# A nanobody against a CDGSH iron-binding protein

## How the starting design sits

Our starting design is a nanobody, and its target is an iron-binding zinc finger CDGSH type domain-containing protein.

Here is the target: MSASIVPYEDGPLIVRGDFELRTPDGQPIDPGRGTVALCRCGRSAIKPFCDGTHKAVRFKAGTGRESPAPRQDRL

And here is the nanobody: QVQLVESGGGSVQAGGSLRLSCAASGNTSSIDSMGWFRQGPGKEREGVASIIIRYGRTYYTDSVKGRFTISQDNAKNTIYLQMNSLKPEDTAMYFCAGANLLGLPLEYEELYDYWGRGTQVTVSS

Here is the predicted structure of the unmutated complex.
């Protein structure tokens, strides 16, 4: 089975399916669940998991692949 | 297997208060977060409030902030929604929901795995 990772607008990444979470040295992070909400805003108090802090800090991010602005002359 | 049972609904005059309860039973160890949703006449169901059981982190939709409070029993199987300063627009079927998801599912309806049958709240002007 595969896993899916879905960015929610201005919020977390939602991960479902068959996946592993690990520290960089390979130690498993076992959530005990088949679905997790991963922090995207960097401000959660329970990283790597979302705790809703993205709402309080008014984090902004889209749901798809973003590109840099095509013109920089406005700055 | 998880069952969620709401209670505390009813009719009240505008400005009044109600307290909803949601008792969870069965395999409650599979519930990391719980929340309240509501569906008013002719409207889509919307999130009202949610809580991470373990950490007490909460979310409220803007229209209820300062008026509604989600809380939990120390026994860990029941959440409450204290609804104060009720308005006619709060009239809805209120649903309890539970999530087998690590993280706060907020208003994202599709992240909740377990649903109660709902309890009606009617606020008359």
């Amino acid at each position: 089975m595969s896993a899916s990772i879905v960015p929610y607008e201005d919020g977390p990444l939602i991960v479902r399916g068959d996946f592993e979470l690990r520290t960089p040295d390979g130690q498993p992070i076992d959530p005990g669940r088949g679905t997790v909400a991963l922090c995207r805003c960097g401000r959660s108090a329970i990283k790597p998991f979302c705790d809703g802090t993205h709402k309080a800090v008014r984090f902004k991010a889209g749901t798809g692949r973003e590109s840099p602005a095509p013109r920089q002359d406005r700055l | 297997q998880v069952q969620l049972v709401e209670s505390g609904g009813g009719s009240v005059q505008a400005g009044g208060s109600l307290r909803l309860s949601c008792a969870a039973s069965g395999n409650t160890s599979s519930i990391d977060s719980m929340g309240w949703f509501r569906q008013g006449p002719g409207k889509e169901r919307e999130g009202v409030a949610s809580i991470i059981i373990r950490y007490g982190r909460t979310y409220y939709t803007d229209s209820v902030k300062g008026r509604f409070t989600i809380s939990q029993d120390n026994a860990k199987n029941t959440i409450y929604l204290q609804m104060n300063s009720l308005k006619p627009e709060d009239t809805a079927m209120y649903f309890c929901a539970g999530a087998n998801l690590l993280g706060l599912p907020l208003e994202y309806e599709e992240l909740y795995d377990y649903w109660g049958r709902g309890t009606q709240v009617t606020v008359s002007s």

We number each chain sequentially, without an antibody scheme. Nothing here is measured: the structures are computed, and each mutation's effect is inferred from how a model rates the interface.

The binder's CDR3 supplies most of the contacts. Its L102 and L104 form backbone hydrogen bonds with target T35, A37 and C50, while its Y108, E110 and L111 gather around target Y8. CDR1 meets target R33, and CDR2 lies over target I46, D51 and K55.

## CDR3 and the target's charged residues

We begin with N100D/E107D. Binder N100 hydrogen-bonds to target R33, and binder E107 forms a salt bridge with target K55. Predicted binding is about the same, so the starting design remains the running best. D100 now makes a salt bridge with R33, and the shorter D107 still reaches K55, suggesting that both sites accept aspartate.

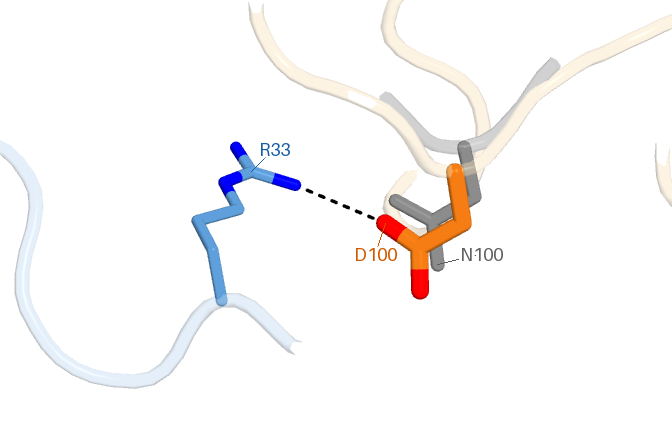
N100D beside target R33, with the old side chain gray, the new one orange and the target blue. These views use one predicted model apiece and draw its polar contacts as dashes; the text counts only contacts that most of the models share.

Next comes S29D/L102M/G103I/L104R. The backbone of binder S29 bonds to target R33, L102 rests on target P31 and F49, G103 grazes target A37, F49 and C50, and L104 lies against target D51. This variant is predicted to bind much worse, and the model cannot place it reliably. Larger side chains may disrupt the backbone pairing, though we cannot single out one mutation.

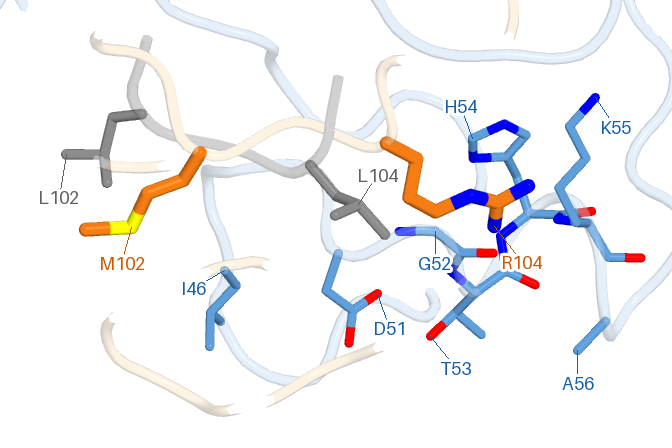
L102M and L104R, laid onto the earlier pose, with target residues including I46, D51 and K55.

Y108P changes a binder tyrosine that leans on target Y8. It is computed to be highly unfavorable, leaving no dependable pose. Proline removes the aromatic ring and restricts the backbone, and either effect could be responsible.

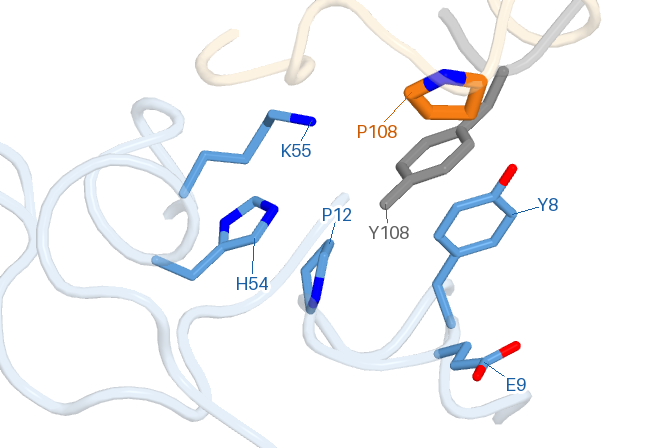
Y108P near target Y8, P12 and H54.

Now consider L101Q/G103D. Binder L101 contacts target T35 and V36, and G103 sits lightly against target A37, F49 and C50. Predicted binding is far weaker, with no settled arrangement of the chains. Polar groups, particularly a charge, may be costly to bury against this largely nonpolar patch.

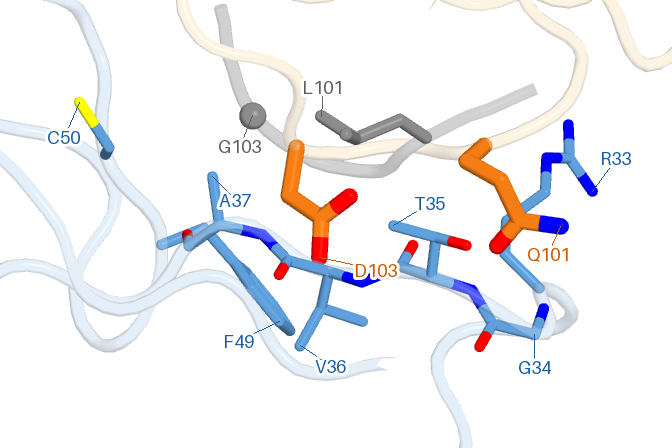
L101Q/G103D, laid onto the earlier pose, near target T35, V36, F49 and C50.

D32T/L104N replaces the binder aspartate paired with target R33 and the leucine on target D51. Predicted binding hardly changes, and we keep neither mutation. T32 has no stable contact, while N104 preserves the backbone bond to target C50 and still touches D51. The D32 salt bridge thus looks dispensable here, and position 104 may contribute mainly through its backbone.

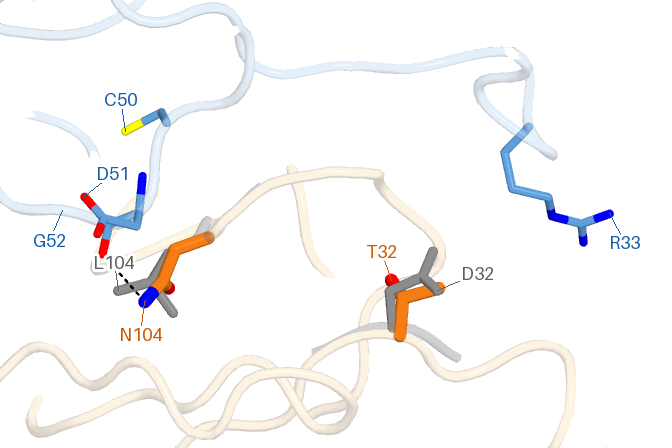
D32T/L104N with target R33, C50, D51 and G52.

In D32P/E107I/Y108F/L111V, we change the binder acids paired with target R33 and K55, along with two residues touching target Y8. The combination is predicted to impair binding severely, and its placement is uncertain. Losing both acids while trimming the contacts around Y8 may be too much at once.

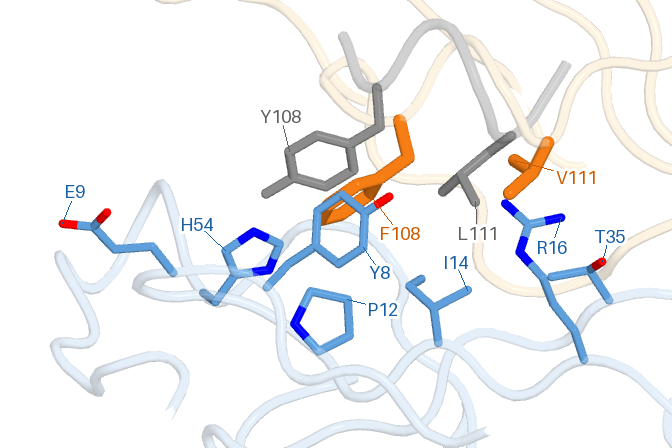
Y108F and L111V near target Y8, P12, I14 and H54.

L102G/Y112I alters the binder leucine on target P31 and F49, plus a tyrosine with no consistent target contact. The pair is predicted to bind far worse, and no trustworthy pose emerges. Glycine plausibly empties a hydrophobic site and loosens the loop, although Y112I could also affect the loop's shape.

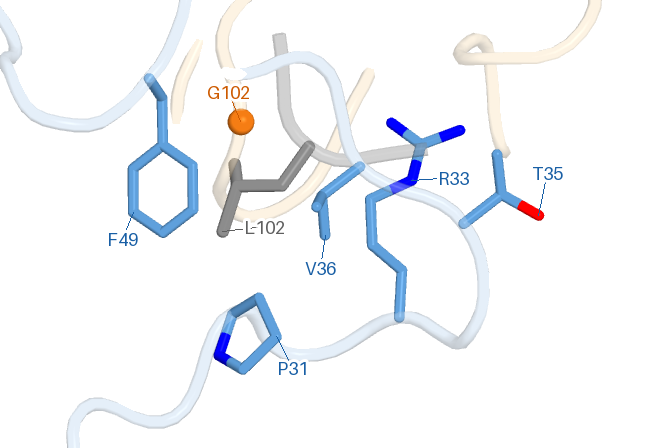
L102G among target P31, R33, T35, V36 and F49.

## The hydrophobic contacts and their neighbors

What about L111N, at a binder leucine resting on target Y8 and I14? It is computed to be roughly neutral and is not carried forward. The asparagine gives up those contacts and hydrogen-bonds to target R16, so a polar interaction may compensate for the lost packing.

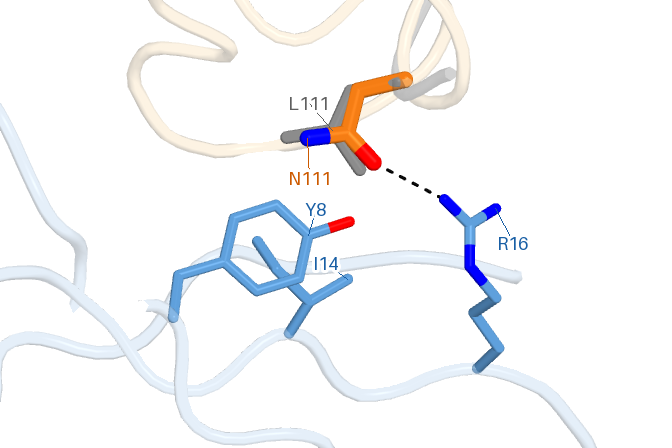
L111N with target Y8, I14 and R16.

L101E changes another binder leucine, the one against target T35 and V36. Here predicted binding is much weaker, and the model finds no convincing placement. Together with the earlier variant containing L101Q, this suggests that position 101 prefers a nonpolar side chain.

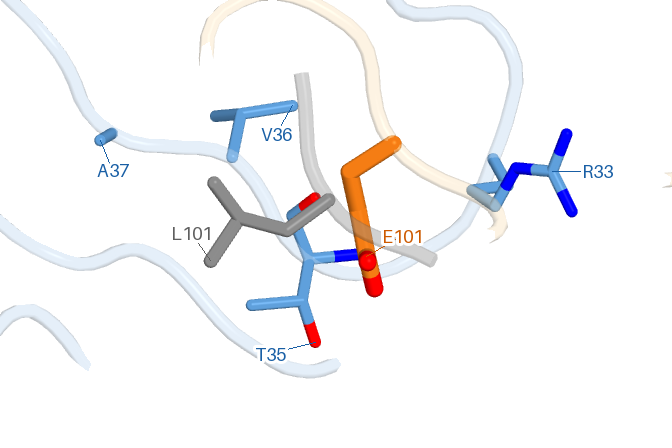
L101E beside target R33, T35, V36 and A37.

D32Y/I52S/L104D/E110W spans all three loops. Binder D32 pairs with target R33, I52 and L104 touch target D51, and E110 hydrogen-bonds to target Y8. The set is computed to be unfavorable, with a pose too uncertain to read. Repulsion between the new D104 and target D51 is one possible cause among several.

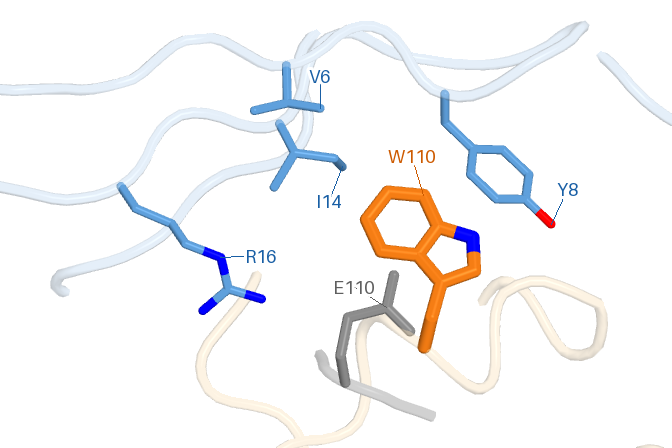
E110W near target V6, Y8, I14 and R16.

With D32Y/N100D/L102I/L104S, we change two binder side chains facing target R33 and both leucines whose backbones pair with the target. The variant is predicted to bind worse, and its contacts cannot be assigned reliably. Isoleucine branches close to the backbone and might strain that pairing, but its effect is not isolated.

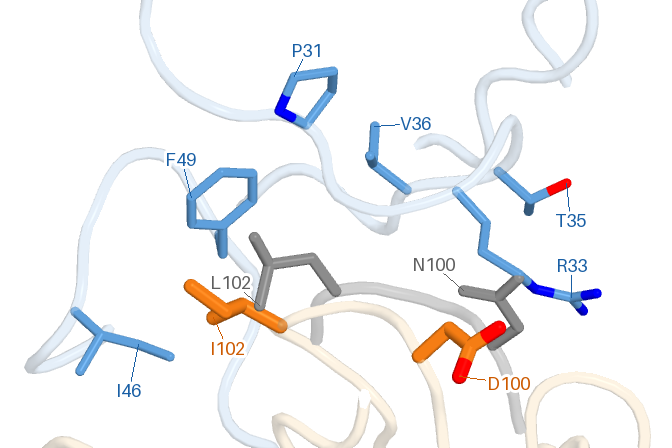
L102I and N100D near target P31, R33, V36 and F49.

R57K/G103M replaces the binder arginine that bonds to target D51 and T53, and the glycine near target F49. This is predicted to impair binding, again without a clear pose. Every variant replacing G103 has fared worse, which hints at limited room there, though each carries other mutations.

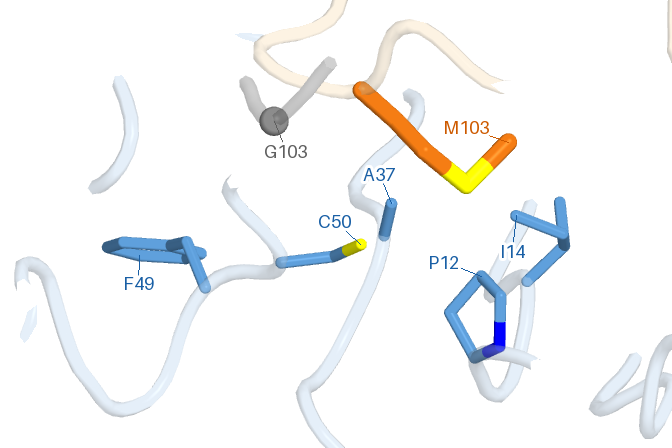
G103M, laid onto the earlier pose, near target A37, F49 and C50.

Still working from the starting design, we try N100D/L102M/L104N/E107D. Binder N100 and E107 face target R33 and K55, L102 covers target P31 and F49, and L104 touches target D51. Predicted binding is stronger, and this becomes the running best.

M102 keeps the leucine's contacts and backbone bonds while also reaching target R33 and V36, and both aspartates form salt bridges. The other three mutations appeared in neutral variants, so the flexible methionine is a tempting explanation, but the gain belongs to the combination.

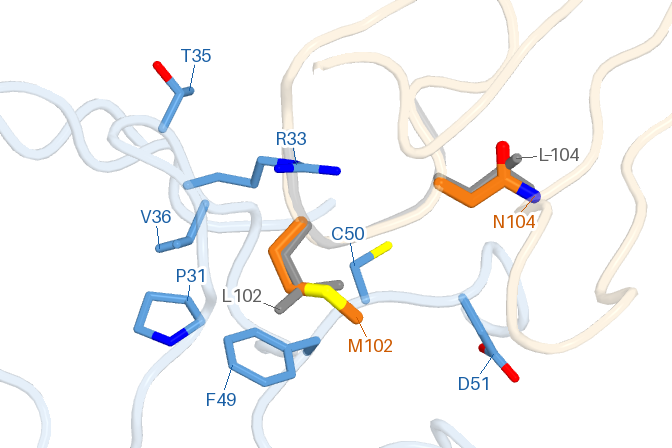
L102M and L104N with target P31, R33, V36, F49 and D51.

## Around target R33, D51 and K55

D100S changes the binder aspartate that now pairs with target R33. Predicted binding is essentially unchanged, so D100 stays. Serine hydrogen-bonds to the same arginine, although binder M102 loses its contact with it. Since asparagine, aspartate and serine all seem acceptable, a small polar side chain may be enough.

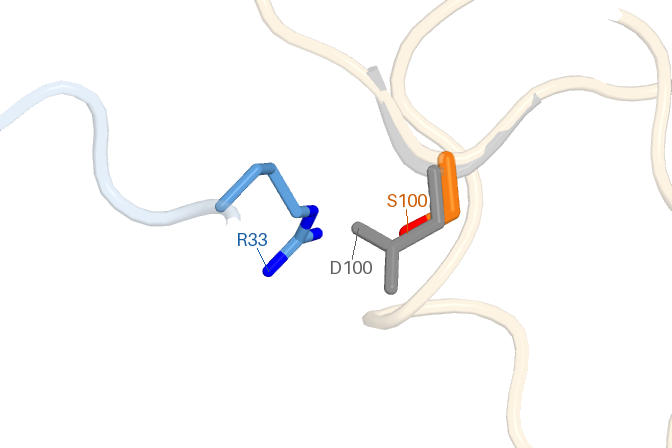
D100S beside target R33.

Next is Y55F/R57E/N104K/D107N. Binder Y55 rests on target I46, R57 and N104 meet target D51, and D107 pairs with target K55. The change is computed to be strongly unfavorable, and the model loses confidence in the pose. A likely contributor is charge: two salt bridges are given up, and E57 would face another acid.

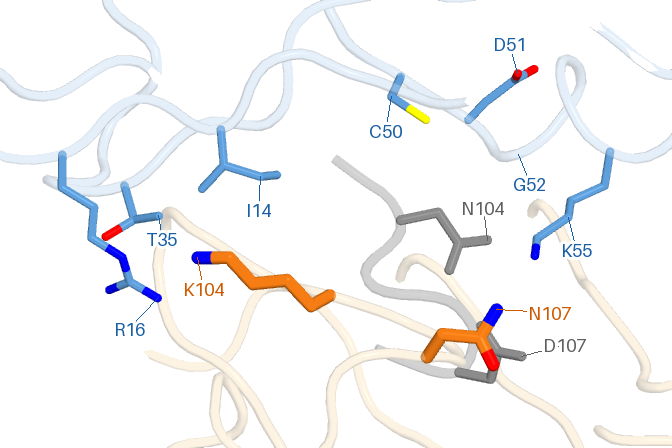
N104K and D107N, laid onto the earlier pose, with target residues including C50, D51 and K55.

I31Y/Y59I changes a binder isoleucine that only brushes target R33 and a tyrosine lying against target K55. The pair is predicted to improve binding and joins the running best. I59 touches target G52, K55 and A56, while Y31 still only skims R33. Binder R54 gains a hydrogen bond to the backbone of target P31, but also approaches the like-charged R33. These mixed shifts do not tell us which mutation helps.

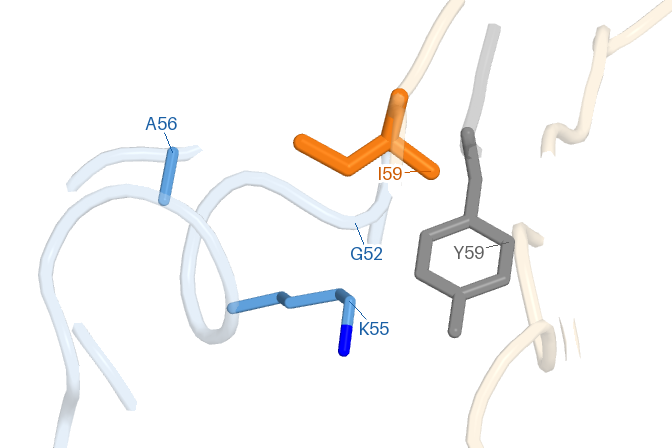
Y59I with target G52, K55 and A56.

## From target Y8 across to K55

L106V/E110D shortens two binder side chains, one touching target K55 and the other target Y8. The variant is predicted to bind better, so we carry both mutations forward. V106 stays on K55, D110 adds a hydrogen bond to Y8, and binder Y108 gains one to target H54. The close approach of binder R54 to target R33 disappears, along with its bond to P31. Together, the shorter side chains may let the loop settle more snugly.

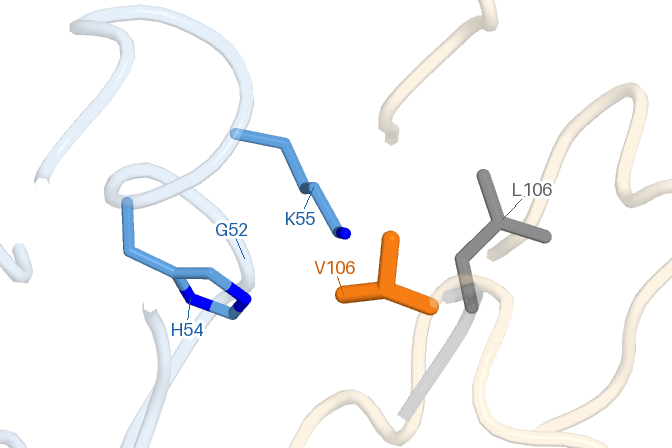
L106V near target G52, H54 and K55.

L111F revisits the binder leucine on target Y8 and I14. Predicted binding is far weaker, and the leucine stays. F111 contacts target I14 and R16, while binder D110 loses target Y8 and binder Y108 loses target P12. Asparagine was tolerated here in the starting design, so the trouble is probably a bulky ring displacing its neighbors.

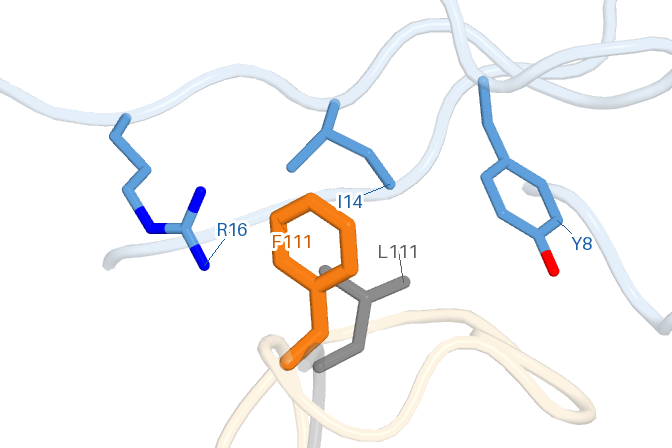
L111F with target Y8, I14 and R16.

I59Y restores the original tyrosine where the binder's isoleucine touches target G52 and K55. It is computed to be favorable and becomes the running best. Y59 keeps only the K55 contact, and binder Y108 loses a bond to the backbone of target E9, so the contacts do not explain the gain. The earlier benefit of I31Y/Y59I may have come from Y31, although the surrounding sequence has since changed.

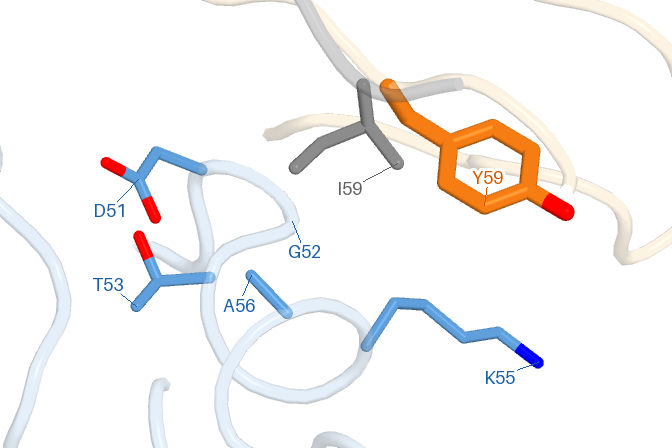
I59Y near target D51, G52, K55 and A56.

## The whole interface

The best design overall carries I31Y/N100D/L102M/L104N/L106V/E107D/E110D. It is predicted to bind far better than the start, with a confidently modelled interface.

Its sequence is: QVQLVESGGGSVQAGGSLRLSCAASGNTSSYDSMGWFRQGPGKEREGVASIIIRYGRTYYTDSVKGRFTISQDNAKNTIYLQMNSLKPEDTAMYFCAGADLMGNPVDYEDLYDYWGRGTQVTVSS

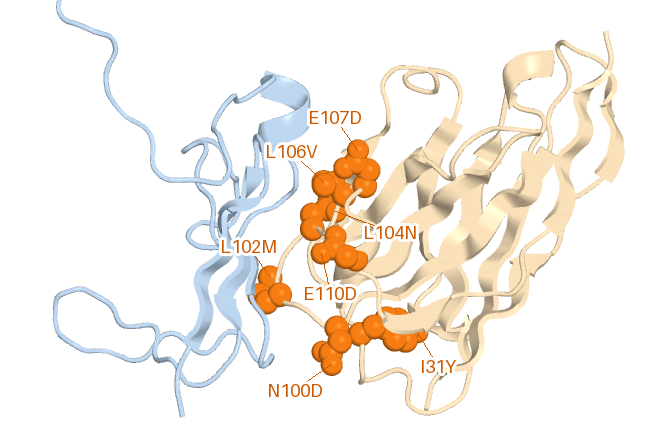
The final complex, with the target pale blue, the binder pale orange and side chains that differ from the start as orange spheres.

So what does this target want? The predictions favor a CDR3 whose backbone at 102 and 104 pairs with target T35, A37 and C50. Along that stretch they favor leucine at 101, a flexible hydrophobic residue such as methionine at 102, and glycine at 103, with asparagine acceptable at 104.

Around that core, they favor matching the target's charges: a small polar residue at binder 100 for target R33, arginine at 57 for target D51, and an acid at 107 for target K55. They also favor tyrosines at binder 59 and 108, the compact pairing of V106 and D110, and a modest side chain at 111.

The clearest things to avoid are glutamate at 101, proline at 108 and phenylalanine at 111, each predicted to impair binding greatly on its own. Replacing G103, stripping the side chain from 102, placing a charge at 104 or reversing the charge at 57 also looks risky, though that evidence comes only from combined mutations.